Reading the interface of a minibinder for ribonuclease HII

The starting design is a helical minibinder of 64 residues, modelled with its second and third helices against bacterial ribonuclease HII. Every structure and every effect on binding described here comes from a computer prediction, with no laboratory measurement behind it.

Target sequence: MPGRVRRLARSPAPRRRAGGGSGDRACAAGARSWAPAVIAGVDEAGRGPLAGPVVAAAVVLSPTRTLLGLADSKRLTAPRRARLHTEILATALAYGVGIASVEEIDALNILQATLLAMQRAVWALSPPPEEVLVDGLHTPALACRARAIVRGDSSEPAIMAASILAKVTRDALMDELDARHPEFGFGRHRGYGTAAHLVALRVHGPCPAHRRSFRPVREWCRD

Starting binder: MSLSPREQFEKAYEEYERNGKTLLAFVPFQAKISKVLKKLNKNDPEEFKKIHKKYGAVFFARFQ

Modelled complex:
């Protein structure tokens, strides 16, 4: 069954140049393409955790295939988020994932590492987008137009989809880290500074996945 | 030592494949190719497009 297209983003249909009476002369005179702009939404996951990389995602949604239940991705249960993730991968026109490593977070800082991850996510898109809508206050350096959308993960469907892709991807990455370093509970707390995580950090010391520049880890590190 | 940008990408990709294409293996792979691809996009956009075309399905998020 074909899905329904949600029309959330751009202004009404491309302008038509009026000429000599009616409004459609431009098509006859070799006018530019009237195709809609390719717009990606961008969001990240994992700025706050004490361990693991930061992950960004970029998504170009299909204008003709509807994704049900995208609103307010922050309130999704894990099973619903997983179902939407699968549907995003099946229906999006393009998506990309960008990651900034723990080493990059420590060398730069979390803001710059997040922007780097976002840049990598957009660069993974094919074809390249004409415009990018980025959740939050900051945009990465890109070759195309970029706009910061405050709370865009609550208002822009492409950003909502990017939020889901980033979260699911980072959670899977933390599951892999949990298998490699089972003593910290990364599969449960995803690297956040829960009481259980801080106890484990005190008992075992940091592992290579810990962000040594972050205060709790920095205070427990032995130089 | 004097690998072309495409050869650098292909070597990194082969290593990523040998490491099982896990998300953990993708982290260093993407970091290595980011520098190569950023330079290519600036200095040789046609070669950048060829890499996207050939390898677009690898975490460059191509959808079939």
């Amino acid at each position: 069954m074909p899905g329904r297209v949600r029309r959330l983003a751009r202004s009404p249909a491309p302008r038509r140049r009026a000429g000599g009476g009616s409004g459609d002369r431009a098509c006859a005179a070799g006018a530019r393409s009237w195709a809609p702009a390719v717009i990606a939404g961008v969001d990240e996951a994992g700025r706050g955790p004490l361990a693991g990389p930061v992950v960004a995602a970029a998504v170009v949604l299909s204008p003709t295939r509807t994704l049900l239940g995208l609103a307010d991705s922050k309130r999704l249960t894990a099973p619903r988020r997983a179902r939407l993730h699968t549907e995003i991968l099946a229906t999006a026109l393009a998506y990309g994932v960008g990651i900034a490593s723990v080493e990059e977070i420590d060398a730069l800082n979390i803001l710059q590492a997040t922007l780097l991850a976002m840049q990598r996510a957009v660069w993974a898109l094919s074809p390249p987008p004409e415009e990018v809508l980025v959740d939050g206050l900051h945009t990465p350096a890109l070759a195309c137009r970029a706009r910061a959308i405050v709370r865009g993960d609550s208002s822009e469907p492409a950003i909502m989809a990017a939020s889901i892709l980033a979260k699911v991807t980072r959670d899977a990455l933390m599951d892999e880290l949990d298998a490699r370093h089972p003593e910290f509970g990364f599969g449960r707390h995803r690297g956040y500074g829960t009481a259980a995580h801080l106890v484990a950090l005190r008992v075992h010391g940091p592992c290579p996945a810990h962000r040594r520049s972050f205060r709790p880890v920095r205070e427990w590190c032995r130089d | 030592m004097s690998l072309s940008p495409r050869e650098q990408f292909e070597k990194a990709y082969e290593e990523y494949e040998r490491n099982g294409k896990t998300l953990l293996a993708f982290v260093p792979f993407q970091a290595k190719i980011s520098k190569v691809l950023k330079k290519l996009n600036k200095n040789d956009p046609e070669e950048f497009k060829k890499i996207h075309k050939k390898y677009g399905a690898v975490f460059f998020a191509r959808f079939q």

Helix 2 of the binder spans the site. At one end, its L23 and L24 rest against a target helix bearing A172, L173, E176 and L177. In the middle, binder F26 and V27 meet target I99, while binder Q30 hydrogen-bonds to the strand backbone at target V97 and I99. Farther along, binder S34 bonds to target R120, and binder K38 lies against target W123. From helix 3, F48 and H52 also reach target W123, while F60 and F63 touch target A124 and L89, respectively.

Each mutant is built on the best design so far, called the reference, and compared with it. The starting design is the first reference.

Does binding go down after L37E+N41Q? No, it is predicted to stay level, and the reference stands. Both edits lie in helix 2. Position 37 has no steady target contact as either leucine or glutamate. At position 41, the longer glutamine reaches target W123, which asparagine did not, but the pair shows no net benefit from that contact.

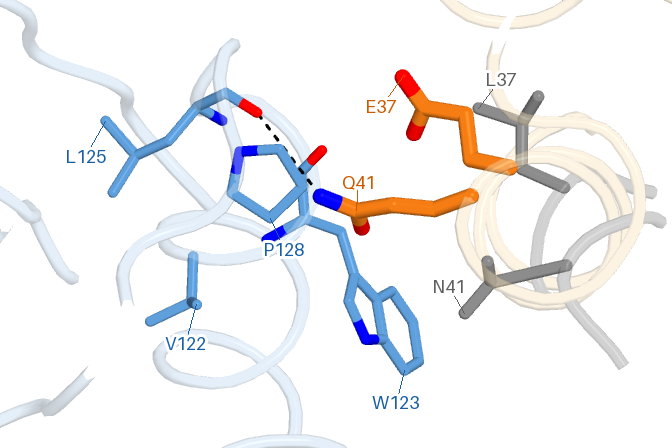
L37E+N41Q near target V122, W123, L125 and P128, with old side chains in gray, new ones in orange and target residues in blue. Throughout, dashed lines are the polar contacts of just the one model drawn; the description keeps to bonds found in a majority of the models.

Is it true, as a colleague thinks, that V27I binds more poorly than the reference? No, predicted binding is comparable, and the edit is not kept. Isoleucine preserves this helix 2 position's contacts with target I99 and S101 and adds target P53. Elsewhere, binder H52 loses its hydrogen bond to the target W123 backbone, and binder F63 leaves target L89. The gain and the losses may offset each other.

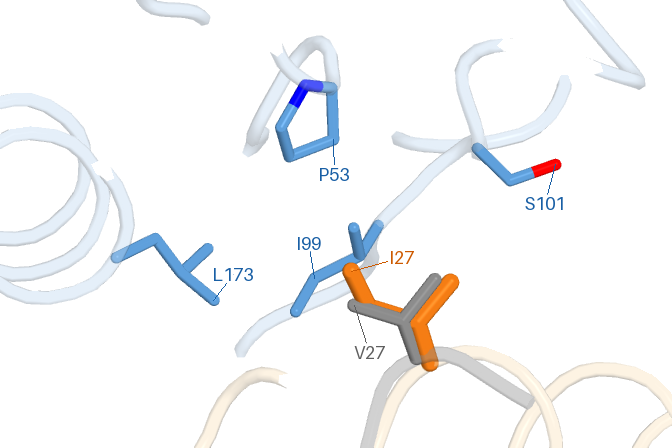
V27I beside target P53, I99, S101 and L173.

Is L24Q+F63I best classed as affinity-enhancing, affinity-reducing or neutral? It is predicted to reduce affinity and is set aside. Binder L24 lay against target L173, E176 and L177. Glutamine keeps the backbone hydrogen bond to E176 but trades that packing for target R180, and neighboring binder L23 loses its own backbone bond. In helix 3, residue 63 moves from target L89 to T169. Taking a nonpolar side chain away from the target's leucines is a plausible cost, although either edit could be responsible.

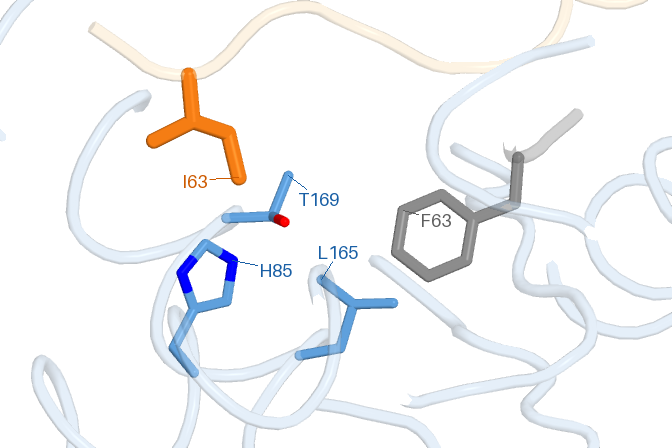
F63I near target H85, L165 and T169, with the old binder laid onto the new pose.

After N41H+G56V, does binding fall? No, the model has it rising by a large margin, and this mutant becomes the reference. Neither original residue had a steady target contact. Now H41 in helix 2 grazes target A143, and V56 in helix 3 brushes target A124 and S126. The binder also settles differently: its Y55 meets target A124 and its F59 meets target Y95 and G96, while its F26 and F63 lose their hold on target I99 and L89.

The edited residues' own contacts seem too light to explain so much. Valine may stiffen a helix that glycine left flexible, or its bulk may tilt helix 3 into a better fit along the target strand. Since the edits arrive together, neither can take the credit alone.

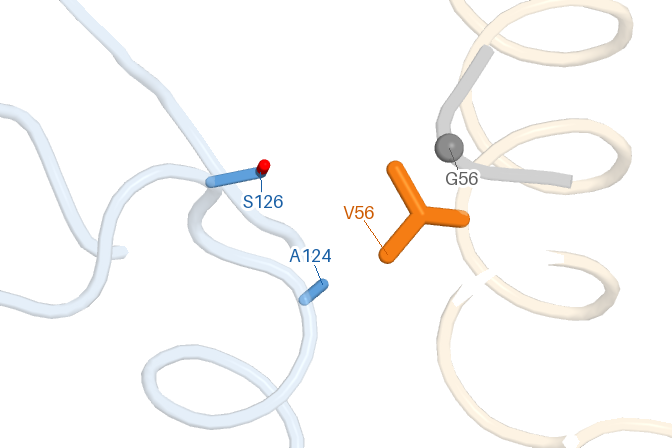
G56V next to target A124 and S126.

A colleague expects L37P to bind less well than the reference. Does the prediction agree? Yes, computed binding is weaker, so leucine stays. In the reference, binder L37 touches target W123, and proline does too. Binder I33, H52 and Y55 gain contact with that tryptophan as binder K38 loses it. Proline lacks the backbone NH that a helix uses for hydrogen bonding, so strain at this point in helix 2 may outweigh the added contacts.

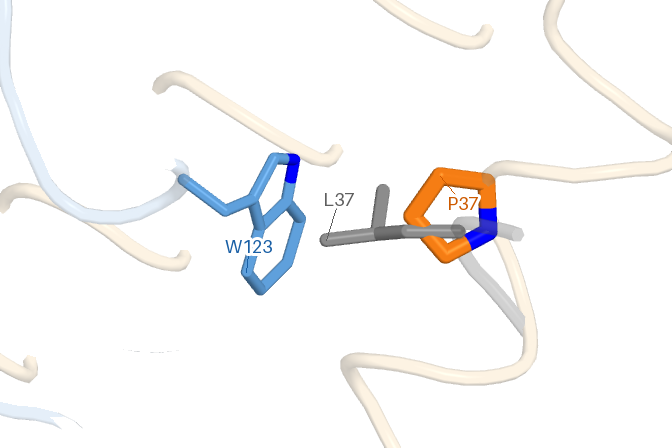
L37P beside target W123.

Does F59H count as enhancing, reducing or neutral for affinity? It is modelled as enhancing, and the edit joins N41H+G56V in the reference. Phenylalanine in helix 3 lay across target Y95, G96, V97 and A124. Histidine keeps the G96 and A124 contacts and forms a hydrogen bond to the V97 backbone. Binder H41 and F48 also come to rest against target W123. An exposed strand backbone offers polar groups that phenylalanine cannot satisfy, so a ring that both packs and hydrogen-bonds probably suits this spot better.

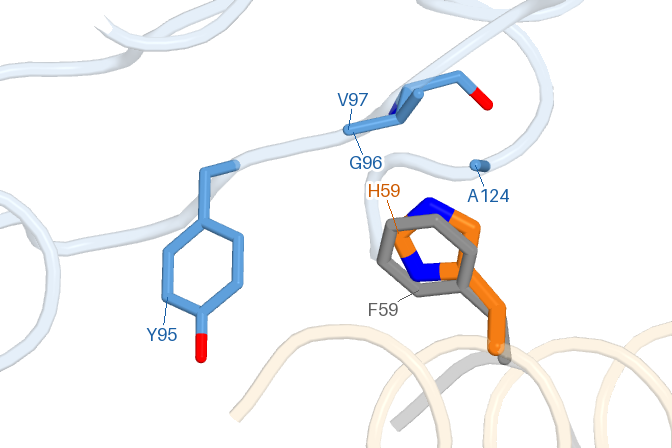
F59H with target Y95, G96, V97 and A124.

Does F60N weaken binding? No, predicted binding holds steady, and the reference is unchanged. Binder F60 in helix 3 leans against target Y95, whereas asparagine only skims it. Binder H59 picks up contact with that tyrosine, which may compensate, or the aromatic contact from position 60 may simply be worth little.

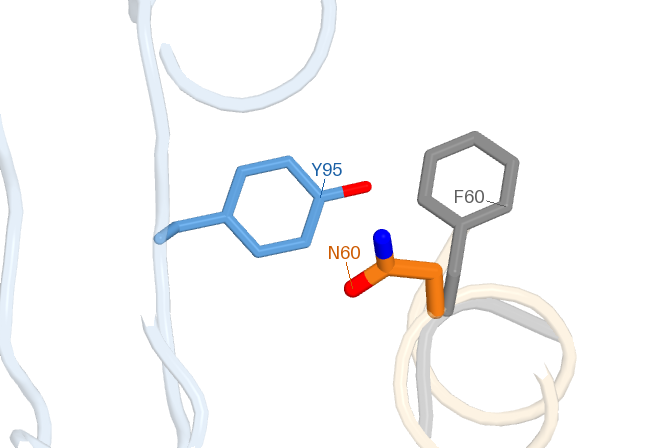
F60N beside target Y95.

Would a colleague be justified in calling R18K+F60N a poorer binder than the reference? No, the two are comparable in the model, and neither edit is carried forward. Position 18 in helix 1 keeps its positive charge and makes no lasting target contact either way. Binder N60 again gives up most of the contact with target Y95, this time with no gain elsewhere, which suggests that the phenyl ring is dispensable.

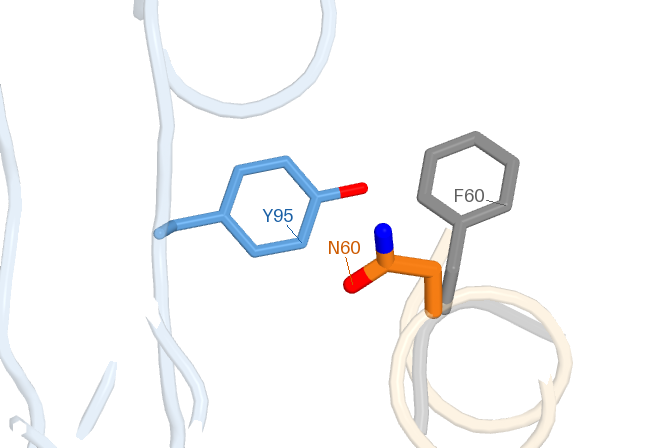
The F60N edit of R18K+F60N, with target Y95.

How should H41W be classed, as raising affinity, lowering it or neutral? The prediction is neutral, so histidine remains. Binder H41 sits against target W123, while the larger tryptophan lies against target A143 instead. This end of helix 2 appears able to exchange one partner for another at little cost or gain.

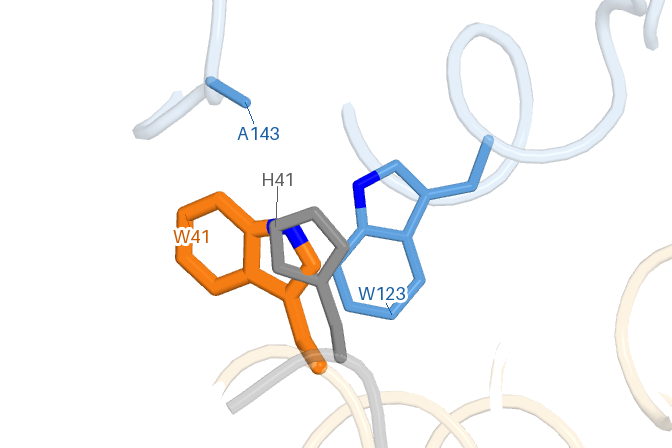
H41W near target W123 and A143.

Is binding lower after K38I? No, it is computed to be about the same, and the edit is not adopted. Lysine in helix 2 hydrogen-bonds to target Q119 and lays its side chain against target W123. Isoleucine retains only the tryptophan contact. The lost bond seems to add little, as is common when a flexible surface side chain can bond to water instead.

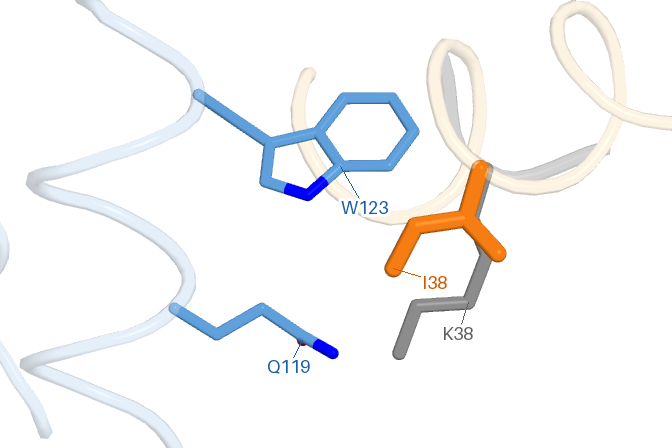
K38I with target Q119 and W123.

A colleague suspects that L37I+K38T loosens the binder's grip. Is that so? No, expected binding is similar, and the reference stays. Binder I37 touches target W123 as leucine did, but the short T38 hardly reaches it and makes no bond to target Q119. With several binder residues around the tryptophan, thinning one contact is apparently tolerable.

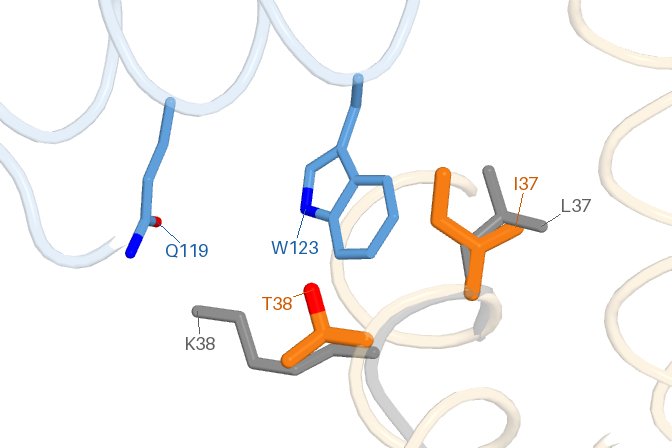
L37I+K38T near target Q119 and W123.

Which describes T22H+Y55L: higher affinity, lower affinity or no change? Predicted affinity is lower, and both edits are dropped. Binder position 22, in the loop before helix 2, brushes target E176 and R180 before and after. In helix 3, leucine fails to keep the contact that Y55 made with target A124. Binder H41 and F48 also come away from target W123, although binder H59 gains packing with target V97. The contacts point toward the lost tyrosine as the cause, but the loop edit cannot be excluded.

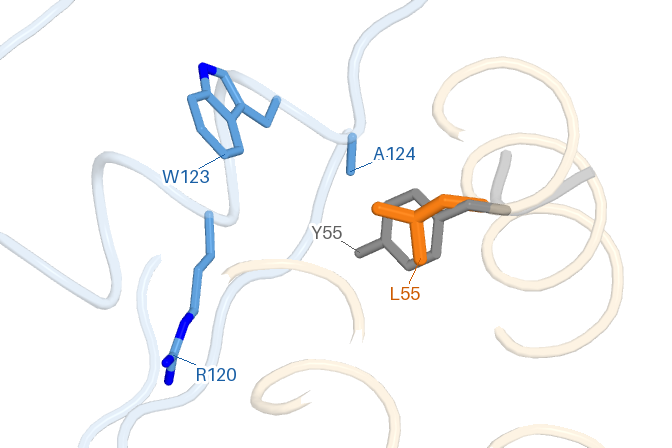
Y55L with target R120, W123 and A124.

Does binding drop with F60L? No, it stays level in the prediction, and the reference keeps phenylalanine. Leucine lies against target Y95 just as the ring did. Aromatic, aliphatic and small polar side chains all fare alike at binder position 60, so it seems to carry little of the interface.

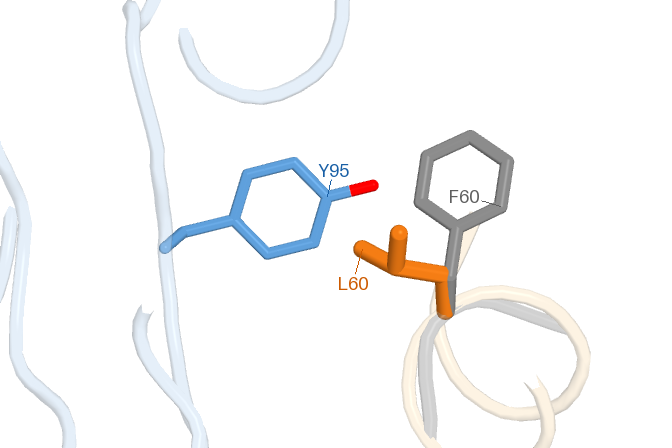
F60L beside target Y95.

Is K35P+H41F a weaker binder than the reference, as a colleague supposes? No, modelled binding is comparable, and the pair is not retained. Binder position 35 has no steady target contact with either residue. Binder F41 touches both target W123 and A143, and binder K38 gains packing against target Q119. Unlike L37P, this mutant accommodates a proline in helix 2. The contacts do not settle whether the proline is harmless here or offset by the phenylalanine.

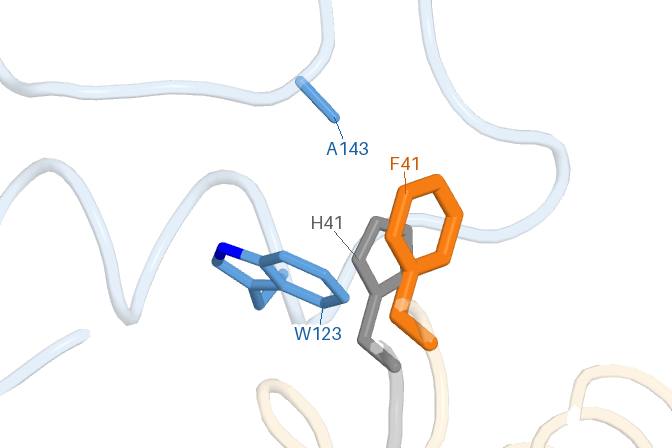
H41F near target W123 and A143.

Would you class L24Y as enhancing, reducing or neutral? Its computed effect on affinity is neutral, so leucine is kept. Tyrosine preserves the backbone bond to target E176 and the contacts with target L177 and R180, while giving up packing against L173 and E176. Its ring may supply enough nonpolar surface to stand in for leucine, which the glutamine in L24Q+F63I perhaps could not.

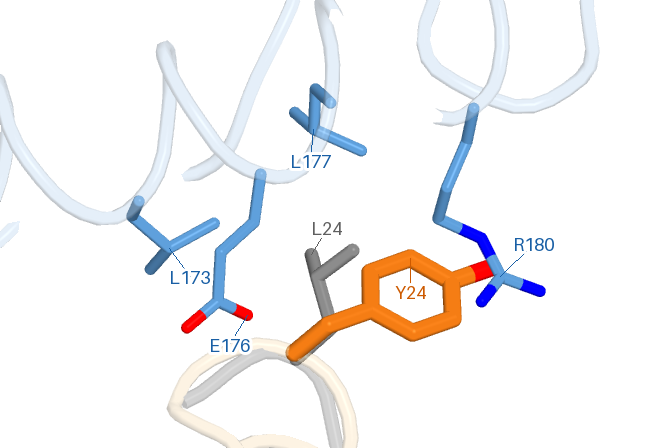
L24Y with target L173, E176, L177 and R180.

Does binding decline after L23N+F26I? Yes, it is predicted to fall sharply, and the mutant is discarded. Both edits are in helix 2. Binder L23 nestled against target A172 and L173. Asparagine loses A172, keeps L173 and the backbone bond to target E176, and adds packing and another hydrogen bond with E176. Binder residue 26 only grazes target I99 in either form. The binder shifts, separating its H41 from target W123 and its F63 from target V97. A new hydrogen bond may be poor payment for lost nonpolar burial, though F26I could also contribute.

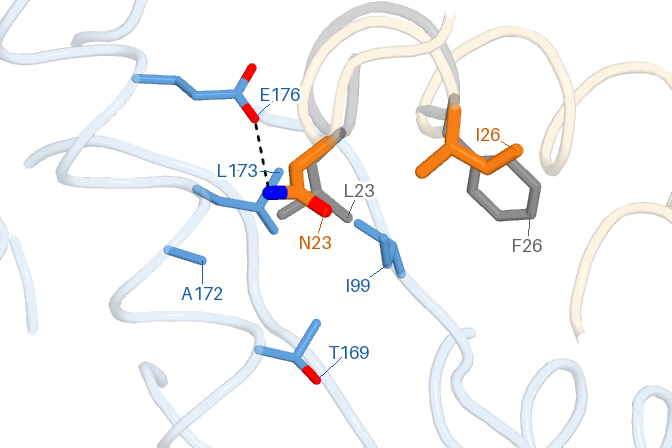
L23N+F26I among target I99, T169, A172, L173 and E176.

A colleague thinks T22N+L23N binds more poorly than the reference. Does that hold? Yes, predicted binding is far weaker, and the reference stands. Binder loop residue 22 still makes only glancing contact with target E176 and R180. Binder N23 again exchanges target A172 for closer ties to E176, and binder F63 slips from target V97 to L89. L23N is never tested alone, but two large losses with different partner edits make it the likely cause. This patch of target helix appears to need a hydrophobic side chain.

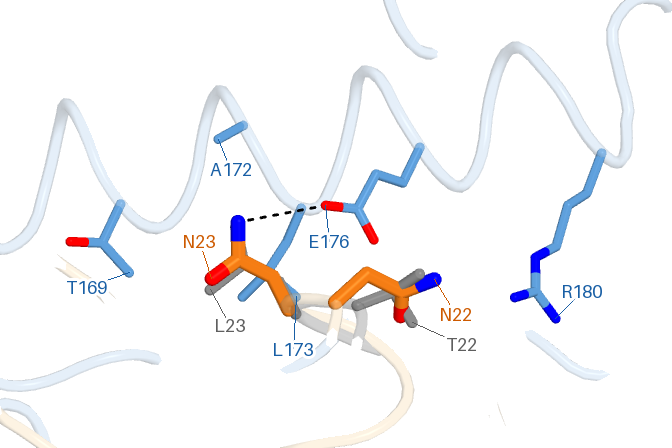
T22N+L23N near target T169, A172, L173, E176 and R180.

Is Q30A affinity-enhancing, affinity-reducing or neutral? It is predicted to be affinity-reducing, so glutamine stays. From the middle of helix 2, Q30 hydrogen-bonds to the backbone of target V97 and I99 and lies against target G98 and R120. Alanine is too short to keep any of these contacts. Glutamine's amide can both donate and accept hydrogen bonds, which probably makes it a good match for the exposed strand.

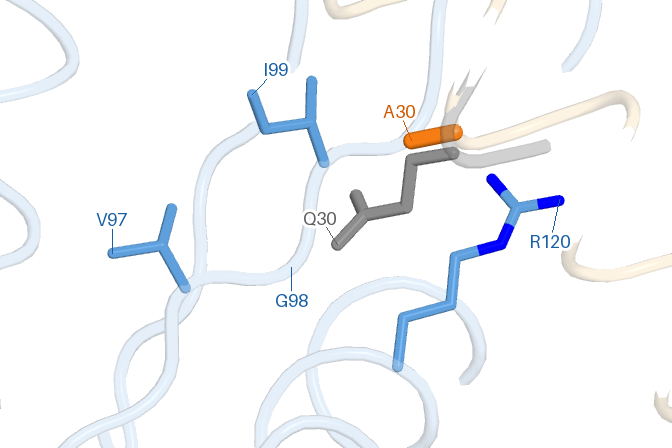
Q30A with target V97, G98, I99 and R120.

The best design overall is N41H+G56V+F59H. It is predicted to bind far better than the starting design, and its interface is modelled with confidence.

Final binder: MSLSPREQFEKAYEEYERNGKTLLAFVPFQAKISKVLKKLHKNDPEEFKKIHKKYVAVHFARFQ

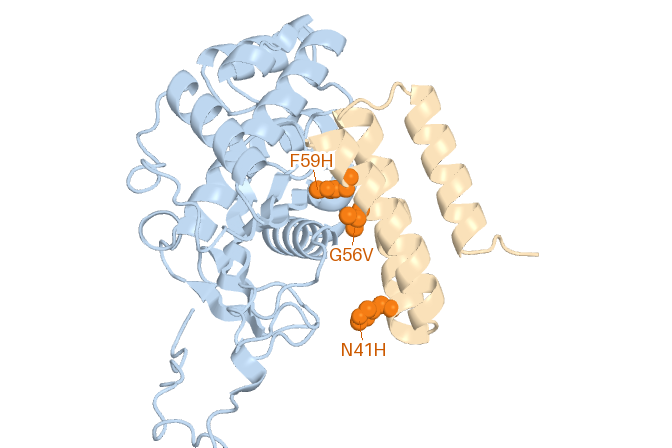
The whole final complex, with the target in pale blue, the binder in pale orange and the side chains changed by N41H+G56V+F59H as orange spheres.

The predictions favor a binder that covers three neighboring surfaces of this target. On the target helix bearing A172, L173 and L177, they favor leucine at binder position 23 and a large, mostly nonpolar residue such as leucine or tyrosine at 24, both with backbone bonds to target E176. Along the target strand from Y95 to I99, they favor side chains that hydrogen-bond to backbone, namely binder Q30 and H59, with valine or isoleucine nearby at 27. Around target W123 and A124, they favor a cluster of binder L37, F48, H52 and Y55, together with H41 and V56, whose benefit is seen only as a pair.

Binder positions 38, 41 and 60 accept several side chains without further predicted gain. The changes to avoid are shortening Q30 to alanine and placing proline at 37. On the less direct evidence of paired edits, the predictions also disfavor polar amides at 23 or 24 and the loss of the tyrosine ring at 55.